# Substitutions in a nanobody against an ABM domain-containing protein

The target is an ABM domain-containing protein from Lactobacillales, and the binder is a 122-residue nanobody. All structures and binding effects described here are computed predictions, not measurements.

Target sequence: MKVINASFFIKGDQRDNFLSDTKELISETRKEDGCLAYNLYESLEERNTFIMVEIWKDQFAIDTHNQNPLLQNFVSKIADYSLKAPDLKISELGE

Starting design: QVQLQESGGGLVQAGGSLRLSCTTSGFTLSDYTLSWFRQAPGEEREFVGAIIVLPGFIYYADSVKGRFTISRDNAKNTFYLQMNSLKTEDTAVYYCAAKPIELSPDSDKIYWGQGTQVTVSS

The two are predicted to dock like this:
């Protein structure tokens, strides 16, 4: 299993647009085969700093998710919402 | 050990195109966030764009969006910056960079290339 942490650093005036777009992405991603968790959290100390915590069955599931048009559309907008580029980290669960 | 080397810089007229290459060794491209930065004289290093390989995001700075394209060739251990519709304000030293995606105590370390000069003349 793989854990993905995707951090987002969102402009204050784009918060509502970001959260609206992630709502559909989250709902549809949870239906994907091999998606074991897909949850968005906000930092209590840094408002508008968010982390998506994802758990995937394997690399094939991640690769399939990367081709999802909803994800690609979300990615196309993220620069408009962001103070700076997102940060991505991955771990093997149980390794 | 991780190494990056830029190539393909040079002199080009405004409106022209140029392709930079970043040849890498010592790591697998898909395990790293792959980035391009640039630095004009007297300015701080500026982000240009990145491939965030998982989940396959490509992120561009507003100043280059629609004109620059980042790509990679895993078989050649090389990633690229295709620069189209070049402007004089694109004149800078261009750097490639890699940052590990795997979460570890060293995962925020950025590995830099040596830089290649791009000069856009009017």
């Amino acid at each position: 299993m793989k854990v993905i942490n995707a951090s987002f650093f969102i402009k204050g005036d784009q918060r509502d647009n970001f959260l609206s777009d992630t709502k559909e992405l989250i709902s549809e991603t949870r239906k994907e085969d091999g998606c074991l968790a897909y949850n968005l959290y906000e930092s209590l100390e840094e408002r508008n700093t968010f982390i998506m915590v994802e758990i995937w069955k394997d690399q094939f599931a991640i690769d399939t998710h990367n081709q999802n048009p909803l994800l690609q559309n979300f990615v196309s907008k993220i620069a408009d919402y962001s103070l700076k580029a997102p940060d991505l980290k991955i771990s093997e669960l149980g390794e | 050990q991780v190494q990056l080397q830029e190539s393909g810089g040079g002199l080009v007229q405004a409106g022209g195109s140029l392709r930079l290459s970043c040849t890498t060794s010592g790591f697998t491209l898909s395990d790293y966030t792959l980035s391009w930065f640039r630095q004009a004289p007297g300015e701080e290093r500026e982000f240009v764009g990145a491939i965030i390989v998982l989940p396959g995001f490509i992120y561009y700075a507003d100043s280059v969006k629609g004109r620059f394209t980042i790509s990679r060739d895993n078989a050649k251990n090389t990633f690229y910056l295709q620069m189209n519709s070049l402007k004089t304000e694109d004149t800078a030293v261009y750097y490639c960079a890699a940052k590990p995606i795997e979460l570890s105590p060293d995962s925020d370390k950025i590995y830099w290339g040596q830089g290649t000069q791009v000069t856009v003349s009017s």

Numbering is sequential along each chain, not an antibody scheme. Target residues are always labelled as such; all others belong to the binder.

In the starting model, CDR2 supplies mostly hydrophobic contacts. Ile52 rests against target Pro86 and Leu88, Leu54 against target Ile90, Pro55 against target Leu71, and Phe57 against target Leu71 and Val75. Tyr59 spans the target's helical Ile78 and Ala79 and its loop from Lys84 to Pro86.

CDR3 follows a target strand. Ile101 and Leu103 form backbone-to-backbone hydrogen bonds with target Ile90, while the backbones of Pro100 and Ser107 bond to target Lys89. Lys99 forms a salt bridge with target Asp87 but also lies near the like-charged target Lys89.

Each mutant is built from and compared with the parent sequence, the best design up to that point.

## 1. S107V

Ser107 in CDR3 lies against target Lys89 and hydrogen-bonds to it through the backbone. The prediction for S107V is that it binds the target worse. No reliable pose emerges, so contacts cannot explain the loss, although a β-branched side chain may suit this loop poorly. Ser107 stays.

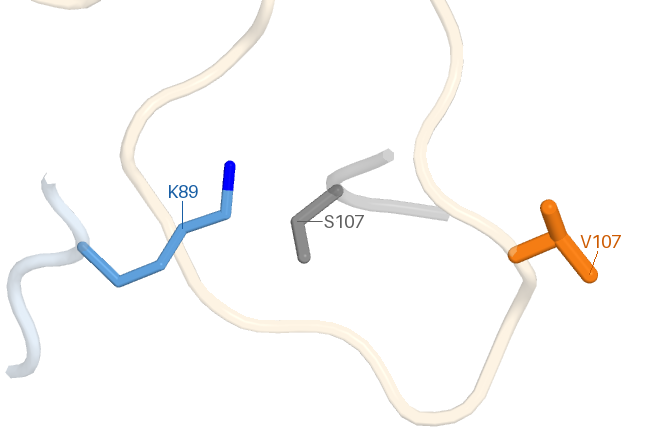
S107V laid onto the parent's pose beside target Lys89, with the old side chain gray, the new one orange and the target residue blue. The close-ups each come from a single predicted structure, whose polar contacts are dashed; the text counts only contacts that most of the models share.

## 2. L54T

Leu54 in CDR2, which touches target Ile90, becomes the smaller, more polar threonine. The predicted interaction with the target benefits greatly.

Thr54 sits against target Asn66. Pro55 trades its contact with target Leu71 for a backbone hydrogen bond to target Gln72, Ile52 leaves target Pro86, and Tyr59 gains hydrogen bonds to the backbone of target Ser82 and Leu83. The gain may therefore reflect a resettling of the whole loop. This mutant becomes the parent sequence.

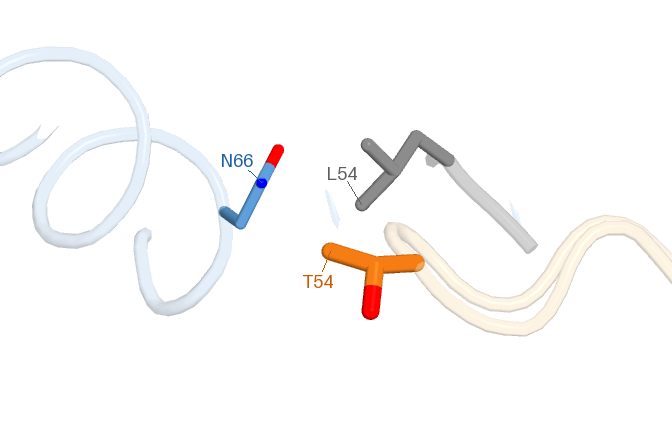
L54T beside target Asn66, with the old binder laid onto the new pose.

## 3. T33D, T54L, P55A, I58T

Thr33 in CDR1 has no lasting target contact, and Ile58 only grazes target Ala79. Thr54 meets target Asn66, while Pro55 touches target Val75 and bonds to target Gln72. The mutant is classified as affinity-enhancing in the prediction.

The restored Leu54 lies along target Leu88, Lys89 and Ile90, and its backbone bonds to target Asn66. Ala55 brushes target Asn66 and Leu88, Thr58 makes no stable contact, and Asp33 sits near the like-charged target Asp87. Tyr59 loses its new hydrogen bonds but gains contact with target Pro86. Removing proline may let leucine settle against the strand, though no substitution can be credited alone. All four are carried forward.

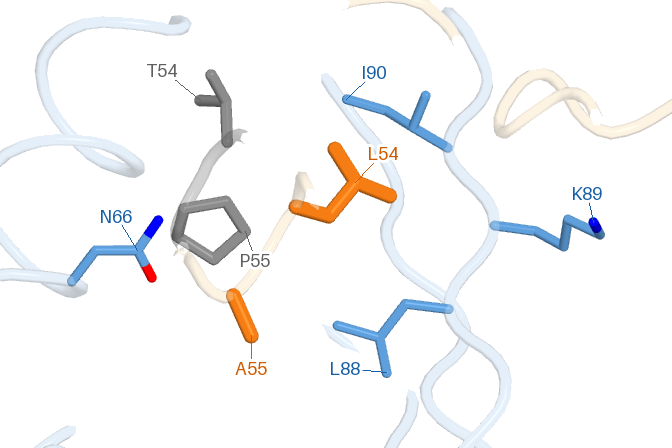
T54L and P55A with target Asn66, Leu88, Lys89 and Ile90, the old binder laid onto the new pose.

## 4. L54S, I101L, S107E, I110T

Leu54 covers target Leu88 to Ile90, Ile101 meets target Ile90, and Ser107 meets target Lys89; Ile110 has no regular partner. With these substitutions, predicted binding worsens sharply. The model finds no dependable pose, leaving the cause unresolved, and the parent sequence stands.

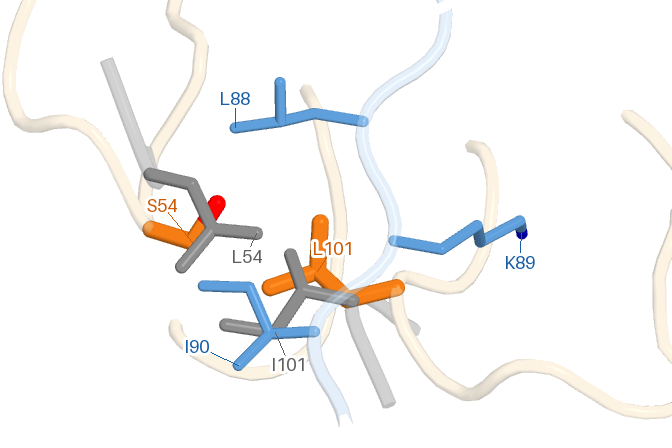
L54S and I101L with target Leu88, Lys89 and Ile90.

## 5. I52L, Y59F, L103Y, S107V

Ile52 touches target Leu88, Tyr59 spans the target's helix and loop, and Leu103 and Ser107 both contact target Lys89. This mutant is expected to bind far less avidly than the parent sequence.

Leu52 shifts to target Pro86, and Phe59 loses target Ile78 and Pro86. Tyr103 gains a hydrogen bond to target Asn5, but Val107 and Leu54 lose their backbone bonds. The damage appears spread across both loops, and nothing is kept.

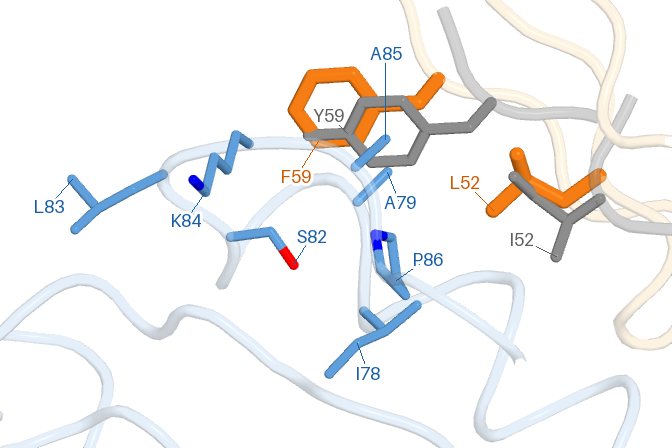
Y59F and I52L with target Ile78, Ala79 and Ser82 to Pro86.

## 6. I101V, L103Y

Ile101 and Leu103 both pair with the backbone of target Ile90, their side chains touching target Ile90 and Lys89 respectively. The computed result is that this mutant binds much worse.

The backbone bonds survive, Val101 adds target Leu88, and Tyr103 reaches target Asn5 and Ser91. In CDR2, however, Ile52 and Leu54 lose target Leu88, and the bond to target Asn66 disappears. The added CDR3 contacts may come at the cost of displacing CDR2. The parent sequence is retained.

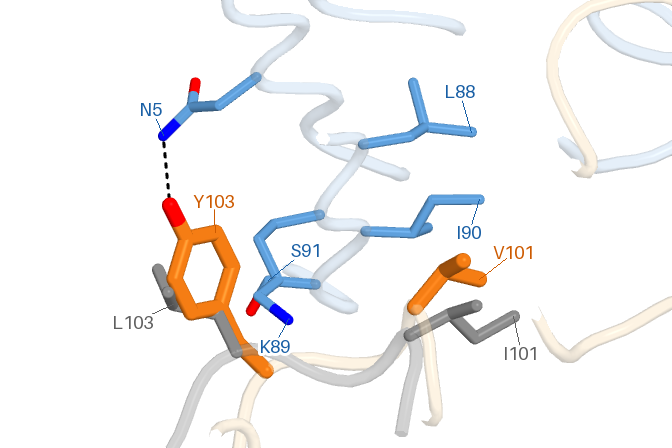
L103Y and I101V with target Asn5 and Leu88 to Ser91.

## 7. I101E

Glutamate replaces Ile101, which lies against target Ile90 and pairs with its backbone. The modelled interaction suffers badly. No trustworthy pose is available, but a carboxylate is plausibly costly beside this nonpolar target side chain. The substitution is dropped.

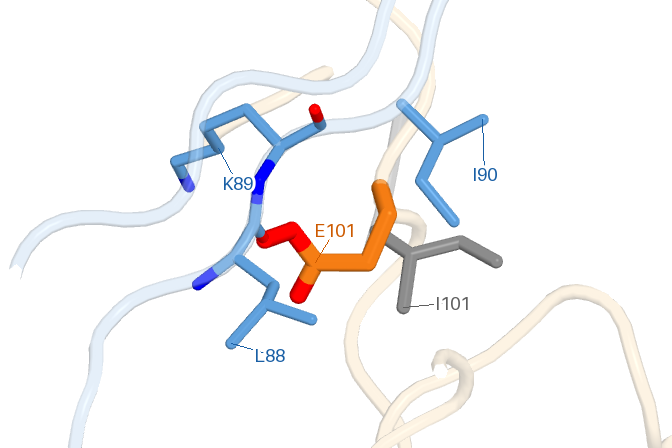
I101E with target Leu88, Lys89 and Ile90.

## 8. L54S, L103Q

Two leucines become polar: Leu54, along target Leu88 to Ile90, and Leu103, against target Lys89. The predicted classification is strongly affinity-reducing.

Gln103 preserves the old contacts. Ser54 keeps target Ile90 and the bond to target Asn66 but loses target Leu88 and Lys89. Phe57 also leaves target Ile78, and the Ile101 side chain leaves target Ile90. Thinner hydrophobic packing is a likely cause, and neither substitution is kept.

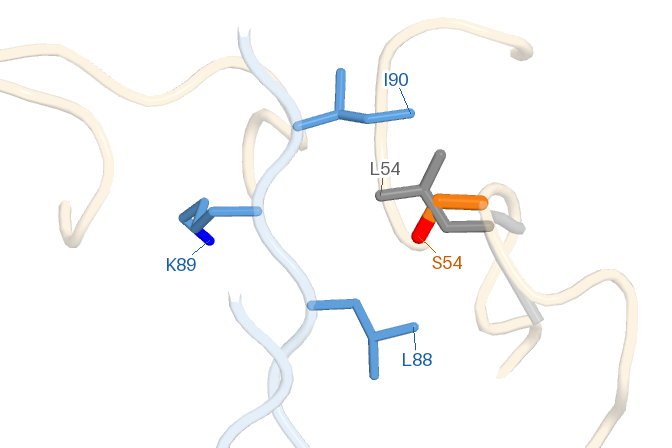
L54S with target Leu88, Lys89 and Ile90.

## 9. S107G

Glycine removes the Ser107 side chain beside target Lys89. For S107G, predicted binding holds about level. The backbone bond to target Lys89 persists without the packing, suggesting that the main chain matters most here. A salt bridge between Lys65 and target Asp80 also disappears at no evident cost. The parent sequence keeps serine.

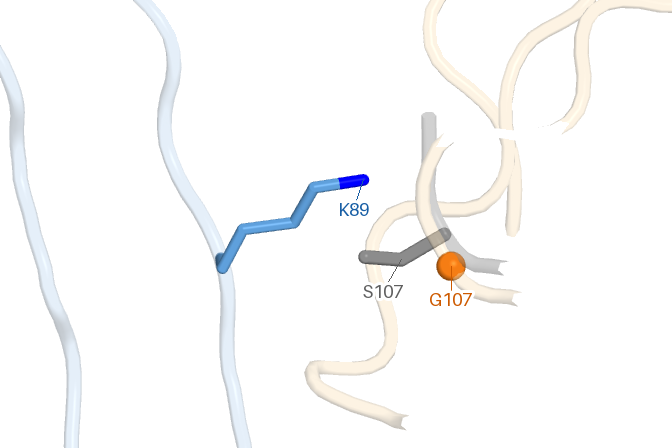
S107G beside target Lys89.

## 10. P100A

Pro100 in CDR3 hydrogen-bonds to target Lys89 through its backbone. P100A is expected to bind about as well as the parent sequence. Alanine makes the same bond, so the proline ring seems dispensable. The Lys65 salt bridge is again lost, and the parent sequence is unchanged.

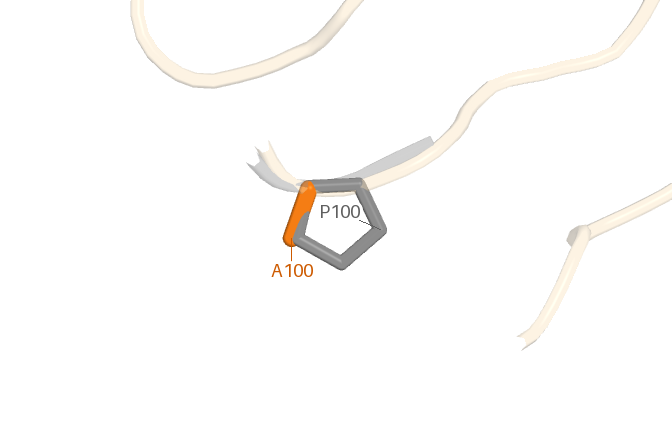
P100A, with no target residue near enough to be drawn.

## 11. Y59E

Tyr59 in CDR2 covers target Ile78, Ala79, Ser82, Lys84, Ala85 and Pro86. Y59E is predicted to bind the target far worse. Glutamate reaches only target Ala79 and Ala85, and a flexible, charged side chain is probably a poor replacement for a ring on this largely nonpolar surface. Tyr59 stays.

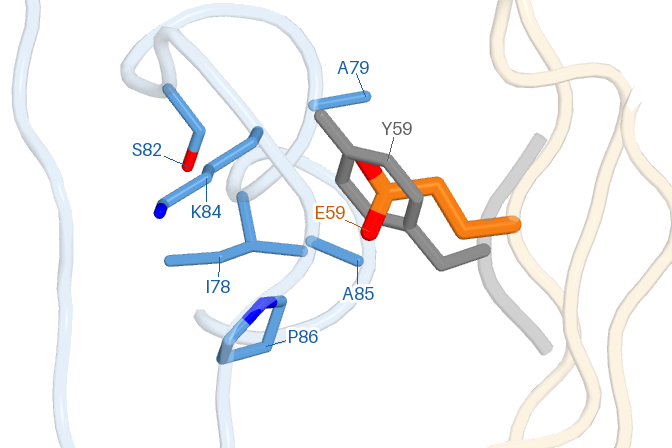
Y59E with target Ile78, Ala79, Ser82 and Lys84 to Pro86.

## 12. A55P, G56Y, Y59F, L103V

Ala55 skims target Asn66 and Leu88, Gly56 has no settled contact, Tyr59 covers the target's helix and loop, and Leu103 meets target Lys89. The computed interaction suffers heavily.

Phe59 and Val103 retain their predecessors' contacts, and Tyr56 finds no partner. Pro55 presses on target Asn66 and Leu71, while Leu54 loses its bond to target Asn66 and Ile52 loses target Leu88. Adding proline and removing glycine may distort CDR2, but the effects are not separated. Nothing is carried forward.

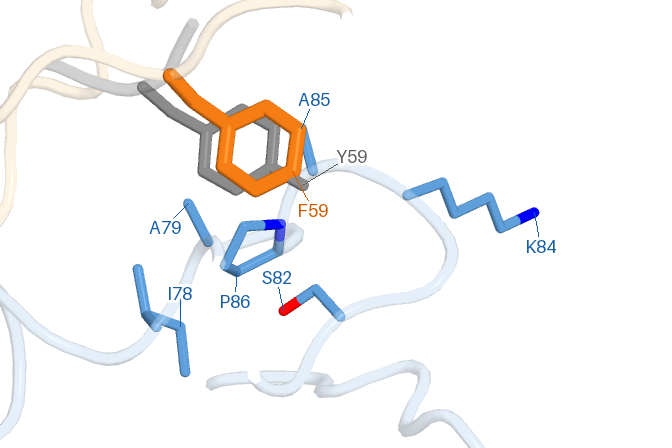
Y59F with target Ile78, Ala79, Ser82 and Lys84 to Pro86.

## 13. L54S

Leu54, lying along target Leu88 to Ile90, is now replaced on its own. The prediction classes L54S as strongly affinity-reducing.

Serine keeps the backbone bond to target Asn66 and still touches target Leu88 and Ile90, but it loses target Lys89, and the Ile101 side chain comes off target Ile90. Nonpolar bulk appears valuable in this setting. Threonine's earlier gain came in a different background, including Pro55, so the preference may depend on loop shape. Leu54 stays.

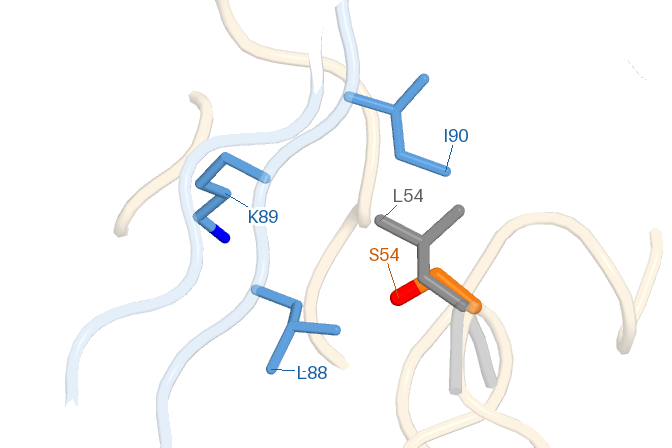
L54S beside target Leu88, Lys89 and Ile90.

## 14. Y59G

Glycine deletes the Tyr59 side chain that bridges the target's helix and loop. Modelled binding worsens greatly as a consequence. Gly59 has no lasting target contact, suggesting that this position contributes through its side chain. The parent sequence stands.

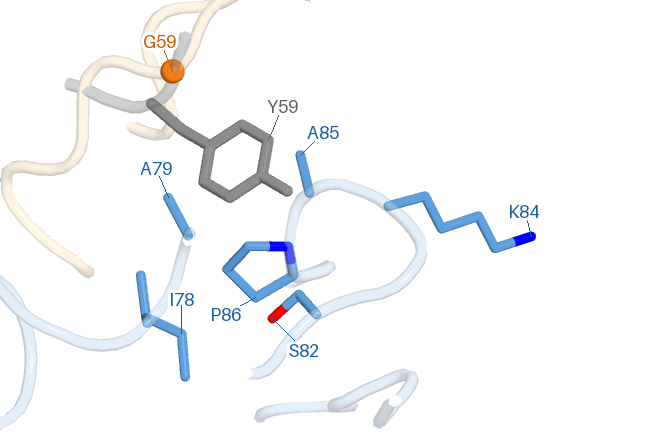
Y59G with target Ile78, Ala79, Ser82 and Lys84 to Pro86.

## 15. I52M, F57L, Y59F, I101M

Ile52 touches target Leu88, and Ile101 touches target Ile90. Phe57 meets target Val75, Ile78 and Pro86, overlapping the patch under Tyr59. The mutant is predicted to bind far less avidly than the parent sequence.

Leu57 keeps the same partners, and Met101 adds target Leu88. Met52 moves to target Pro86, Phe59 loses target Ser82 and Lys84, and Leu54 loses its bond to target Asn66. Hydrophobicity without the matching shape seems insufficient, though no single substitution can be blamed. None is kept.

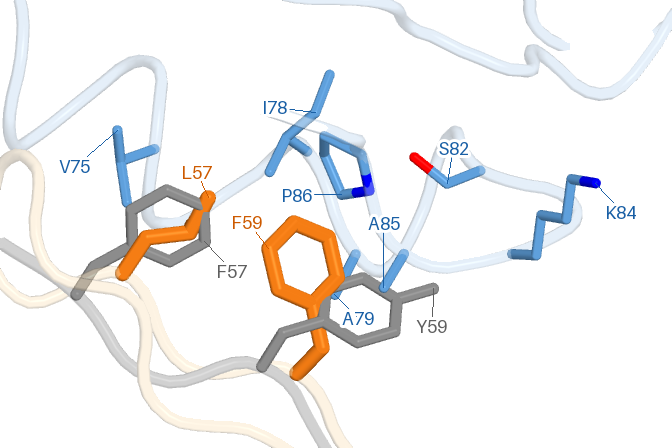
Y59F and F57L with target Val75, Ile78, Ala79, Ser82 and Lys84 to Pro86.

## 16. Y59V

Valine replaces Tyr59 on the target's helix and loop. The prediction here is that the mutant binds worse. Val59 touches only target Ala79 and Ala85, and framework Phe47 gains contact with target Ala85. The loss is milder than with glutamate or glycine, perhaps because some uncharged packing remains. Tyr59 is retained.

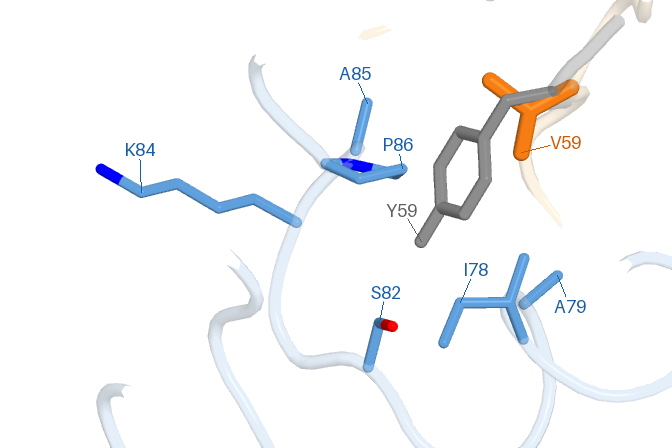
Y59V with target Ile78, Ala79, Ser82 and Lys84 to Pro86.

## 17. L34P, I101V

Leu34 in CDR1 has no stable target contact, while Ile101 engages target Ile90 through both backbone and side chain. The predicted interaction benefits.

Pro34 likewise has no regular partner. Val101 keeps the backbone bond but loses the packing, and the Lys65 salt bridge disappears. These contacts do not explain the gain. I101V also appears in mutant 6, with the opposite outcome, and neither substitution is tested alone. Both enter the parent sequence.

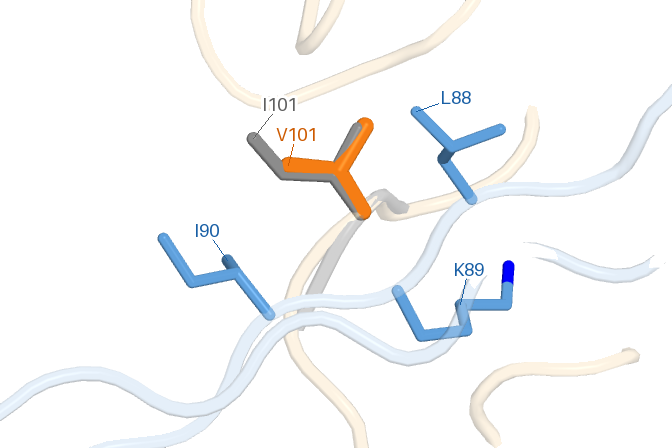
I101V with target Leu88, Lys89 and Ile90.

## 18. L54R, Y59W

Larger residues replace Leu54 on the target's strand and Tyr59 on its helix and loop. The computed classification is strongly affinity-reducing. No convincing pose forms, so crowding or charge repulsion from target Lys89 remains conjecture. Neither substitution is kept.

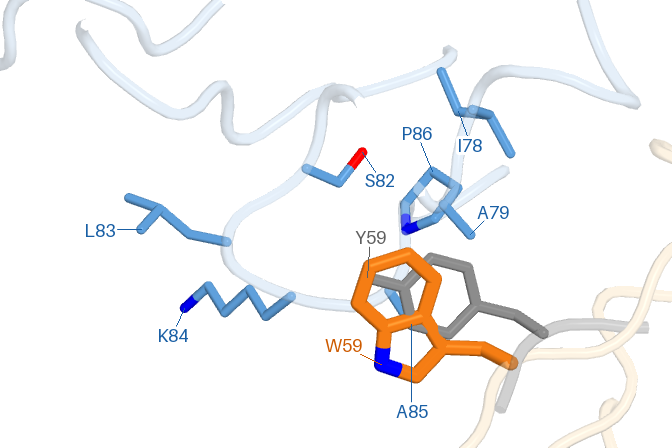
Y59W with target Ile78, Ala79 and Ser82 to Pro86.

## Final design

Mutant 17 is the best overall. It has a confidently modelled interface and is predicted to bind far better than the start, from which it differs by T33D, L34P, P55A, I58T and I101V.

Final sequence: QVQLQESGGGLVQAGGSLRLSCTTSGFTLSDYDPSWFRQAPGEEREFVGAIIVLAGFTYYADSVKGRFTISRDNAKNTFYLQMNSLKTEDTAVYYCAAKPVELSPDSDKIYWGQGTQVTVSS

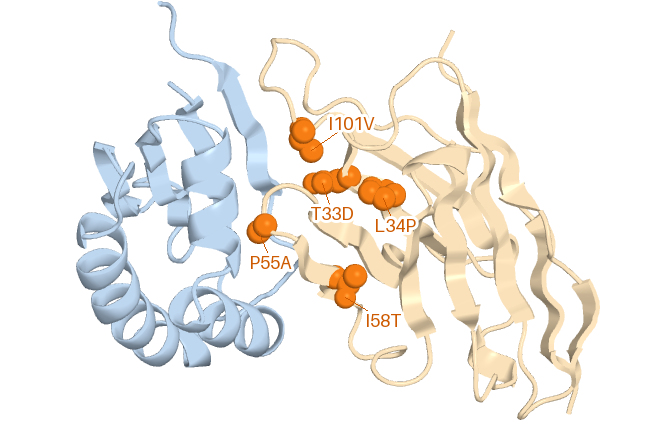
The final complex, with the target pale blue, the binder pale orange and side chains that differ from the start as orange spheres.

## What this target wants from a binder

The predictions favor a closely fitted, hydrophobic CDR2. Tyrosine is preferred at position 59, across the target's helix and loop: glutamate, glycine and valine each lower predicted binding, while phenylalanine and tryptophan appear only in losing combinations. Ile52 and Phe57 extend this surface over target Leu88 and Val75. With Ala55 alongside, Leu54 covers the target strand and bonds to target Asn66, although threonine does better in the starting background.

In CDR3, the predictions favor preserving backbone hydrogen bonds, from positions 101 and 103 to target Ile90 and from 100 and 107 to target Lys89. The best designs carry isoleucine or valine at 101 and leucine at 103, and the final one retains the Lys99 salt bridge to target Asp87. Position 100 accepts alanine, and 107 accepts glycine.

The models argue against glutamate at 59 or 101, serine at 54 and valine at 107. They also disfavor combinations that add contacts elsewhere while pulling Leu54 away from target Asn66.